Mutating a minibinder against a GNAT acetyltransferase

The most distinctive residue of this site is a target tyrosine that sits on a strand, just ahead of an aspartate in a loop, where both a helix and a loop of the starting binder met it. The target was a GNAT acetyltransferase domain-containing protein from Pseudomonadota, and the binder had 64 residues.

Target: MIRRATADDLARVDLLIKAHPSALMDKGIDQLHEMLEAEDCEILIREDQGFAGFATLHMLYDQVWYLDNFAVDGPGQGQKLIRDMLAVVFDELGAHRLMCDVVFDNAAGMTAMRRAGFTFEGNMRQCWKRGGIWVDCHAFSMLAPEWQKIRG

Starting binder: RFEDDSIAFKQFRTLELAKRNGIVIRPGPYNLRRFAKYVTDEEVEEYAPYLTPEQAALLREARR

The predicted pose of the binder on its target:
Amino acid sequence: MIRRATADDLARVDLLIKAHPSALMDKGIDQLHEMLEAEDCEILIREDQGFAGFATLHMLYDQVWYLDNFAVDGPGQGQKLIRDMLAVVFDELGAHRLMCDVVFDNAAGMTAMRRAGFTFEGNMRQCWKRGGIWVDCHAFSMLAPEWQKIRG
Amino acid sequence: RFEDDSIAFKQFRTLELAKRNGIVIRPGPYNLRRFAKYVTDEEVEEYAPYLTPEQAALLREARR
């Protein structure tokens, strides 16, 4: 199941982000707290007999949202988190478009986005200076009509 | 730069596209607050035409 985070969740979210420095840009606990209080941000927690993962989201503008960070703790949780998060984004928050970026060497992330029904939009050349080296990211998106078809 | 502030960076890209395409957009207050940390008052006024009056006011307030 998926729920909104509370302040008590943020240490676990921060720890999981820091455990994936090659795939996830660090935000720090203070920024996570700010996002928790912001009306145009969402932090979602997946529970499956305890903490199983999280997603952070922000509204770029109007009905366009961005998936910032997403990670799970344990096998088989990824697609379930993505599906529940999509329902929040499109059905509850009323988004038209959800965007995300996957760093070029995160094959699991790219497979997860494609499997969930996201559309590849292009390669963002040298968009992140990771560890002193400029790396590419792959841009993905989903539109509200596409979600409606997926959910049935 | 925006360094490690990905929200500010994405807002910058979005505003640059709005400017190039001559459209007005309505970013959220938190996005504007993050963005404001990295721009000058002169740059704020360059983007203001591509924000609603409410959003332009929020961006100006966040600079103070």

All structures, and all judgments of whether binding rose, fell or held, came from computation rather than measurement.

That tyrosine was Y61. The binder's first helix lay across target H58, Y61 and Y66, its following loop ran past target D62, and its second helix met target D40 and the helix bearing E34 and M35. Each variant was made from the best design so far, the parent.

Y30Q+R33L changed the second helix. Binder Y30 had rested against target E34, M35, A38 and C41, hydrogen bonding to E34 and, through its backbone, to D40, while R33 only grazed E34. Next to the parent, the variant was predicted to bind far worse. It could not be placed reliably on the target. Losing the ring is the likelier cause, though neither mutation was tested alone.

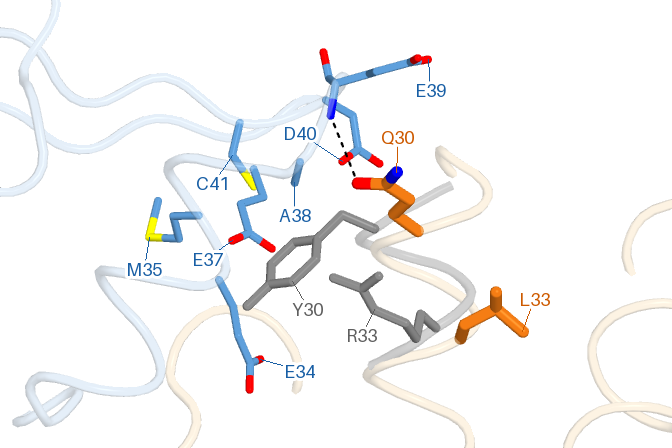
Y30Q+R33L near target E34, M35, A38, D40 and C41, with old side chains gray, new ones orange and target residues blue. Dashes in these pictures mark polar contacts in a single prediction; the description keeps to bonds found in a majority of the models.

A18H enlarged a first-helix alanine that had no consistent target contact. For predicted binding, it was strongly detrimental. No dependable complex emerged, and the contacts offer no explanation.

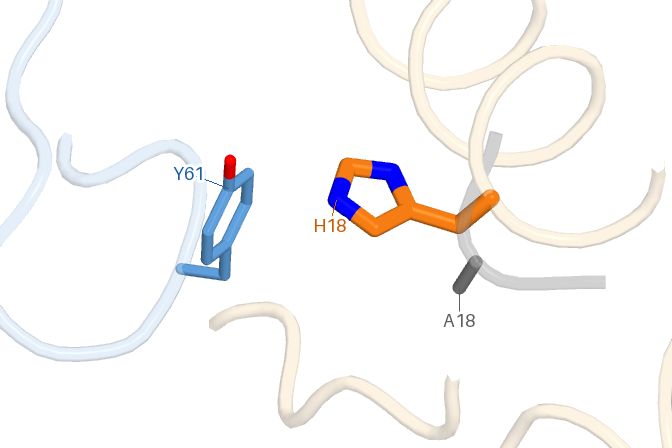
A18H beside target Y61.

K10V+G28D replaced a first-helix lysine, which lay against target Y66 and formed a salt bridge with D68, and a loop glycine that skimmed target D40, M59 and L60. Owing to the pair, the modelled complex weakened greatly. Its arrangement became uncertain. Valine is short and cannot hydrogen bond through its side chain, and aspartate would bring negative charge near target D40, so either could be responsible.

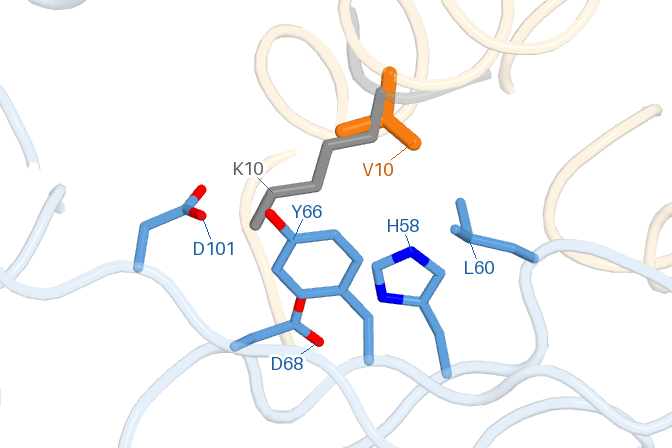
K10V, with the variant laid onto the earlier design's pose, near target Y66, D68 and D101.

K10H changed that same lysine alone, giving up its bridge to target D68. It improved predicted binding and became the parent. H10 both leaned on target Y66 and hydrogen bonded to it, and binder N31 gained a hydrogen bond to target H58. A compact polar ring apparently suited the tyrosine well enough to make the salt bridge dispensable.

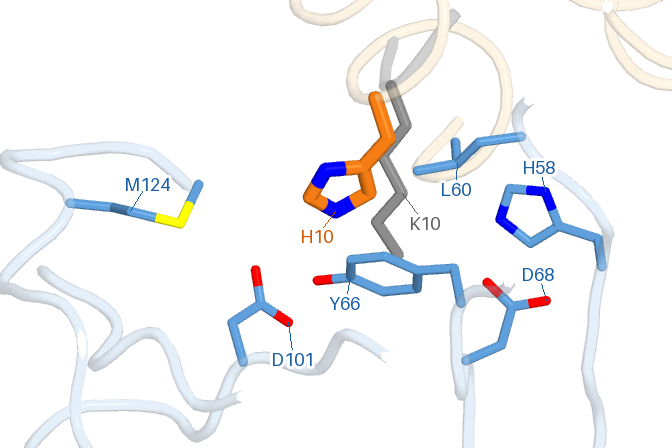
K10H among target H58, Y66, D68, D101 and M124.

F9R+Y30T removed a first-helix phenylalanine from target M124 and the tyrosine from its seat by target M35 and A38. The prediction was sharply reduced binding. The model settled on no trustworthy placement, plausibly because both helices lost aromatic packing at once.

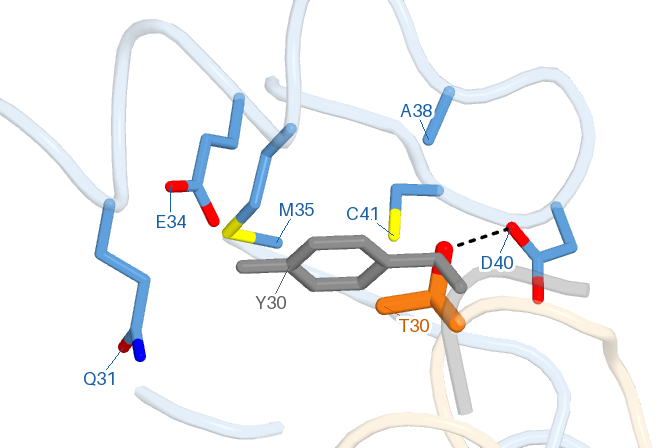
Y30T near target E34, M35, A38, D40 and C41.

R26Y altered the loop arginine whose backbone hydrogen bonded to the backbone of target D62. Compared with the parent, it was expected to bind worse. Y26 lay against D62, but the backbone bond was gone. Arginine's charge may help hold this loop beside the aspartate.

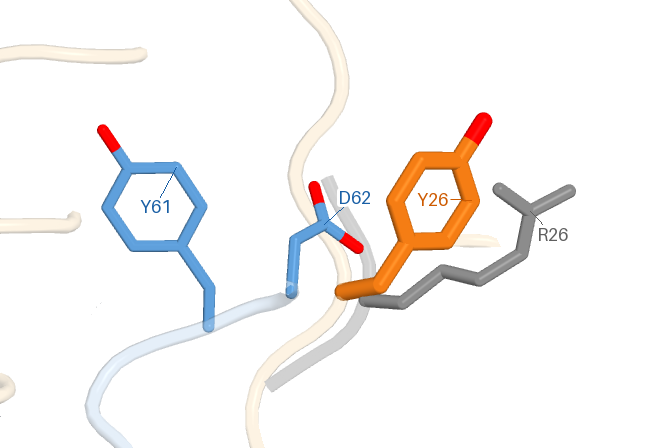
R26Y beside target Y61 and D62.

I7V+Y30T shortened a first-helix isoleucine that touched target M35 and H58, along with the tyrosine that also covered M35. The combination was computed to be detrimental. V7 touched target H58 and Y66, while T30 kept A38 and C41 and hydrogen bonded to D40, but no longer reached E34 or M35. Binder S6 gained target M25 and Y66, whereas H10 lost its hydrogen bond to Y66 and N31 its bonds to D40. The smaller side chains seem to have uncovered M35 and let the binder shift.

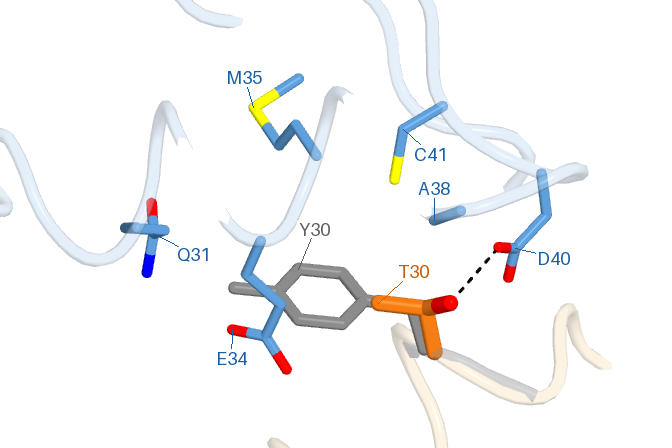
Y30T with target Q31, E34, M35, A38, D40 and C41.

D4E+R13E lengthened a loop aspartate that brushed target M25, D26, W128 and K129, and reversed the charge of a first-helix arginine lying on target M124. With these mutations the predicted complex weakened. E4 only grazed target D26, and E13 hardly reached M124. Arginine's long aliphatic stem probably covers methionine better than glutamate can, although its share of the loss is unknown.

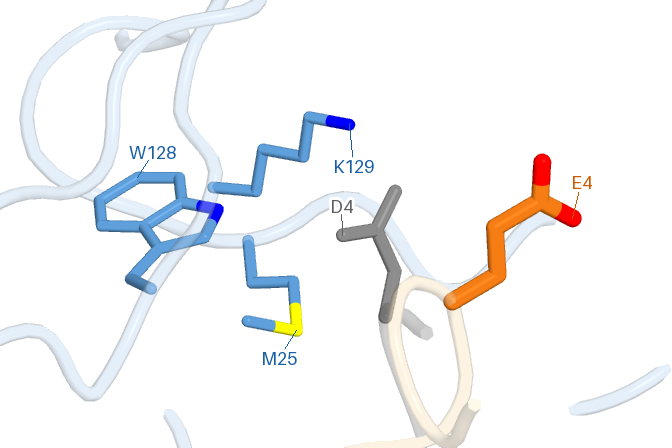
D4E near target M25, W128 and K129.

S6T+P29E changed a first-helix serine in marginal contact with target M25, K27 and D68, and a second-helix proline resting on target E39 and D40. The pair weakened modelled binding. T6 settled against M25, but E29 kept only a faint contact with D40. Glutamate was probably a poor neighbor for those acidic residues, and proline often suits the start of a helix.

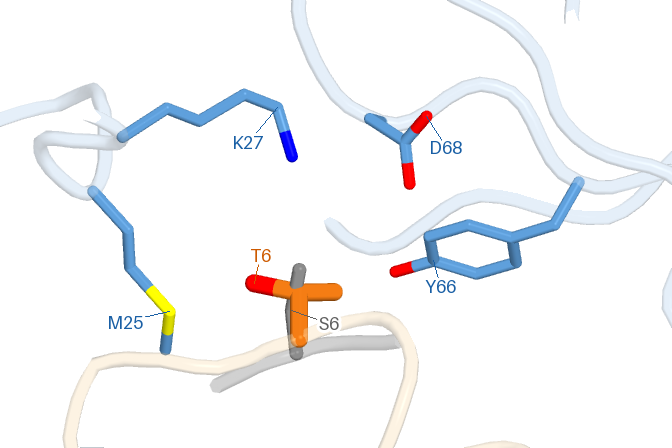
S6T near target M25, K27, Y66 and D68.

I7L+R13V moved a branch in the side chain touching target M35 and H58, and shortened the one on target M124. The computed call was much reduced binding. No reliable binding geometry was found. Leucine might fit differently and valine might fall short of M124, but their effects cannot be separated.

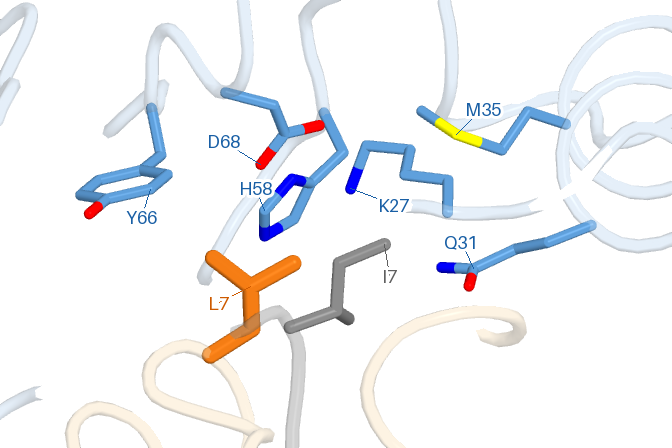
I7L among target Q31, M35, H58 and Y66.

R13A+P27A trimmed the arginine on target M124 and replaced a loop proline that skirted target M59, L60 and Y61. Against the parent, this variant was predicted to bind far worse. Its position on the target was left unresolved. Lost packing and a more flexible loop are both reasonable suspects.

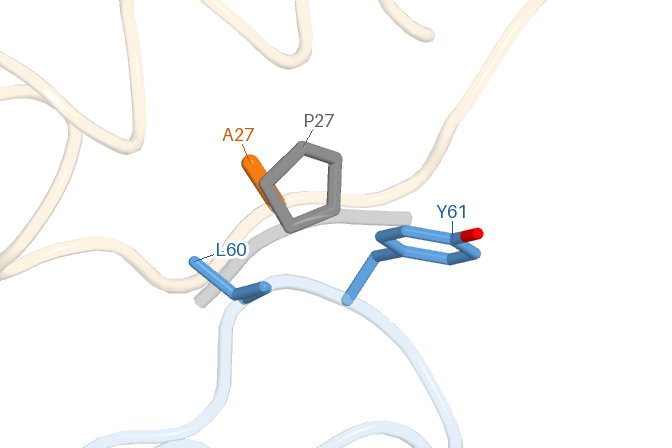
P27A beside target L60 and Y61.

D4N+N31A neutralized the aspartate loosely neighboring target M25, D26, W128 and K129, and cut back a second-helix asparagine that hydrogen bonded to target D40, H58 and the M59 backbone. For predicted binding, the pair was greatly beneficial, and it was carried forward. Neither new residue made more than glancing contact, N4 with M25 and A31 with D40, H58 and M59. However, binder G28 now formed a backbone hydrogen bond with the backbone of target L60, and S6 rested on M25. Alanine may have let the loop approach the strand, and asparagine may have eased repulsion from target D26; neither was isolated.

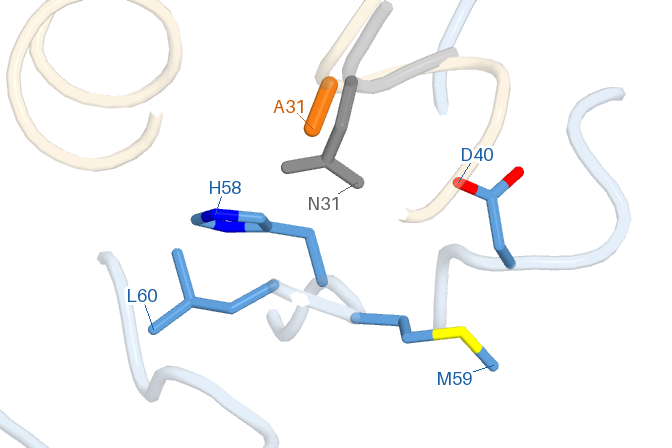
N31A near target D40, H58, M59 and L60.

R26Y+G28Y put rings at the loop positions bonded backbone to backbone with target D62 and L60, where R26 also formed a salt bridge with D62. As a result, the modelled complex weakened severely. The binder had no convincing placement. R26Y had already been unfavorable alone in an earlier parent, and a tyrosine probably could not fit where glycine approached the strand.

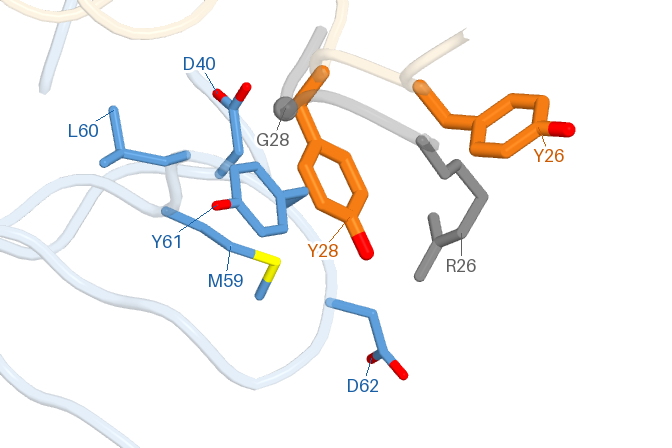
G28Y+R26Y along target D40, M59, L60, Y61 and D62.

Q11M+A18H replaced a first-helix glutamine hydrogen bonded to the backbone of target L60, and the alanine that still lacked a steady partner. Together they improved predicted binding, giving a new parent. M11 nestled against L60 and H18 against target Y61, while binder H10 took over contact with target M124 from F9. The added packing plausibly outweighed the lost hydrogen bond. Since A18H alone had fared badly in the starting design, its effect may depend on the other mutations, or Q11M may have carried the gain.

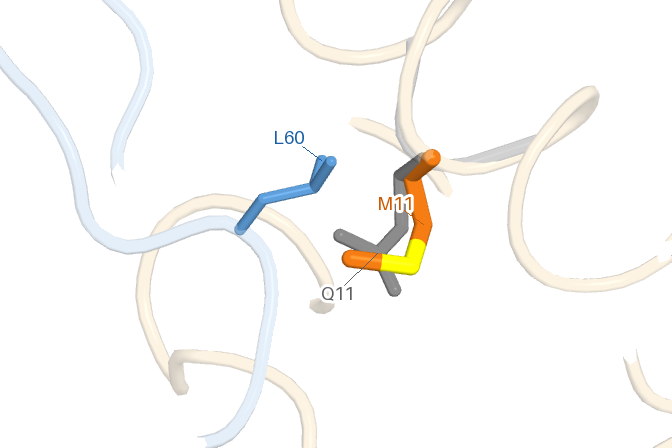
Q11M beside target L60.

T14I+L17R changed a first-helix threonine lying against target L60 and Y61, and a leucine with no regular target contact. The prediction was a large drop in binding. I14 touched the same residues as threonine and R17 merely brushed Y61, so the contacts do not account for it.

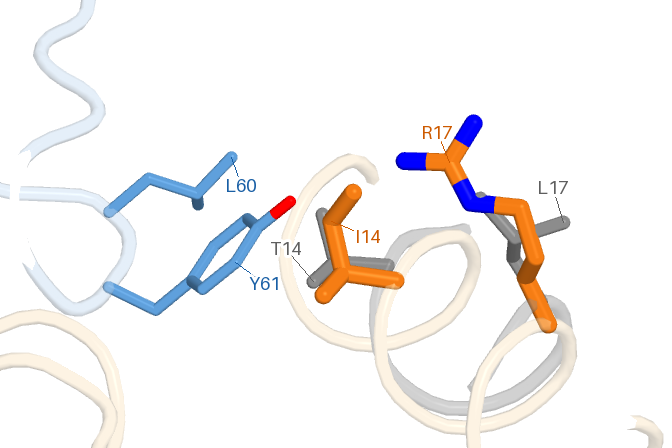
T14I+L17R beside target L60 and Y61.

I7V+Y30T was then made in this newer parent, where I7 still touched target M35 and H58, and Y30 still spanned target E34 to C41. Relative to that parent, it was expected to bind worse. V7 again traded M35 for Y66, and T30 held only D40 and C41. Binder S6 gained hydrogen bonds to target K27 and Y66, but H10 lost its bond to Y66 and T14 left target L60. Uncovering M35 again seemed to go with a displaced first helix.

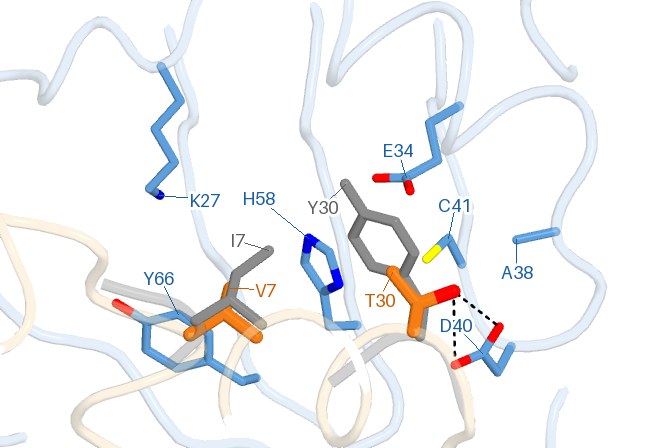
Y30T+I7V with target E34, A38, D40, C41, H58 and Y66.

S6M+Y30T lengthened the serine on target M25 and again removed the ring from target E34, M35 and A38. This pairing was detrimental to computed binding. M6 reached target C127 as well as M25, and T30 retained D40 and C41. Binder N4, I7 and H10 picked up target W128, Y66 and L60 respectively, but I7 left M35, T14 left L60, and H10 lost its hydrogen bond to Y66. The similar shift without I7V points toward Y30T as the cause, although it was never tested alone.

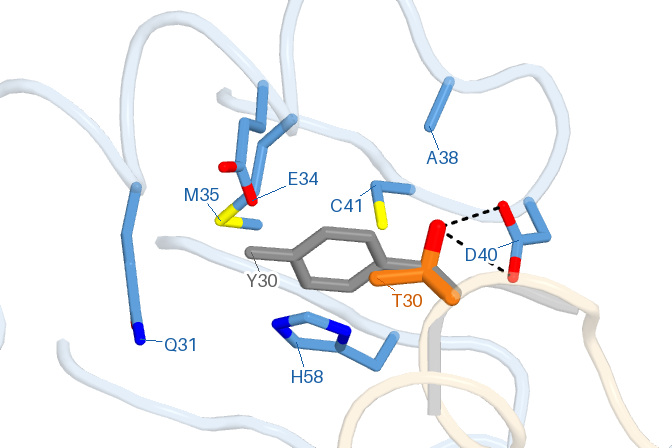
Y30T near target E34, M35, A38, D40, C41 and H58.

T14I by itself replaced the threonine against target L60 and Y61. Owing to this one mutation, the predicted complex weakened greatly. Isoleucine kept both partners, so L17R was not needed for a large loss. The contacts give no reason, but the space may be too tight or may favor a hydroxyl.

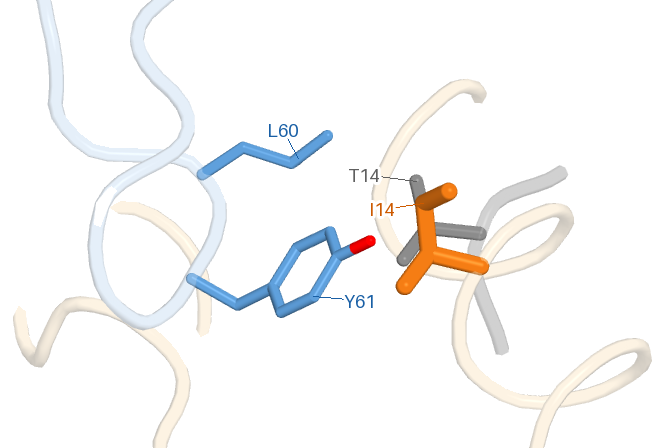
T14I against target L60 and Y61.

The best design carried D4N+K10H+Q11M+A18H+N31A. It was predicted to bind far better than the start, with a confidently modelled interface.

Final binder: RFENDSIAFHMFRTLELHKRNGIVIRPGPYALRRFAKYVTDEEVEEYAPYLTPEQAALLREARR

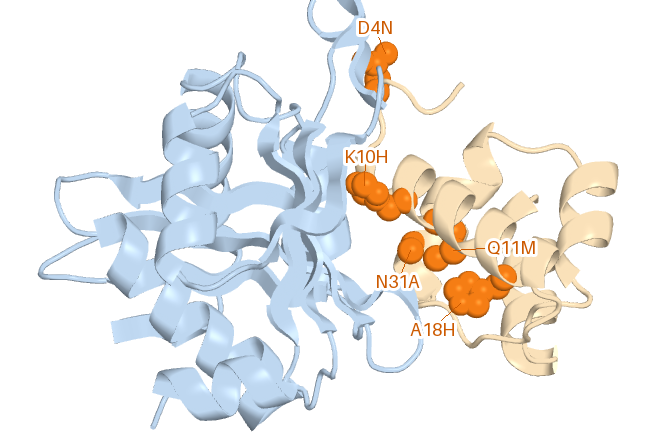
The final complex, with the target pale blue, the binder pale orange and side chains that differ from the start as orange spheres.

The predictions favor a binder that covers target L60 and Y61, here with M11, T14, H18 and I25, keeping threonine at 14 and treating H18 as dependent on context. They favor a loop whose backbone pairs with target D62 and L60, using arginine at 26 and glycine at 28. Position 10 did best with histidine, which in the final model hydrogen bonded to target Y66 and D101 and shared M124 with the long side chain of R13. Around target M35, the preferred arrangement was isoleucine at 7 and a large hydrogen-bonding ring at 30, with binder R34 bridging to target E34. Alanine at 31 and asparagine at 4 were favored as a pair.

The predictions argue against isoleucine at 14 and tyrosine at 26, each unfavorable alone. With less certainty, because these came in pairs, they also argue against shrinking Y30 or R13, replacing I7 or G28, and putting acidic side chains near target D40.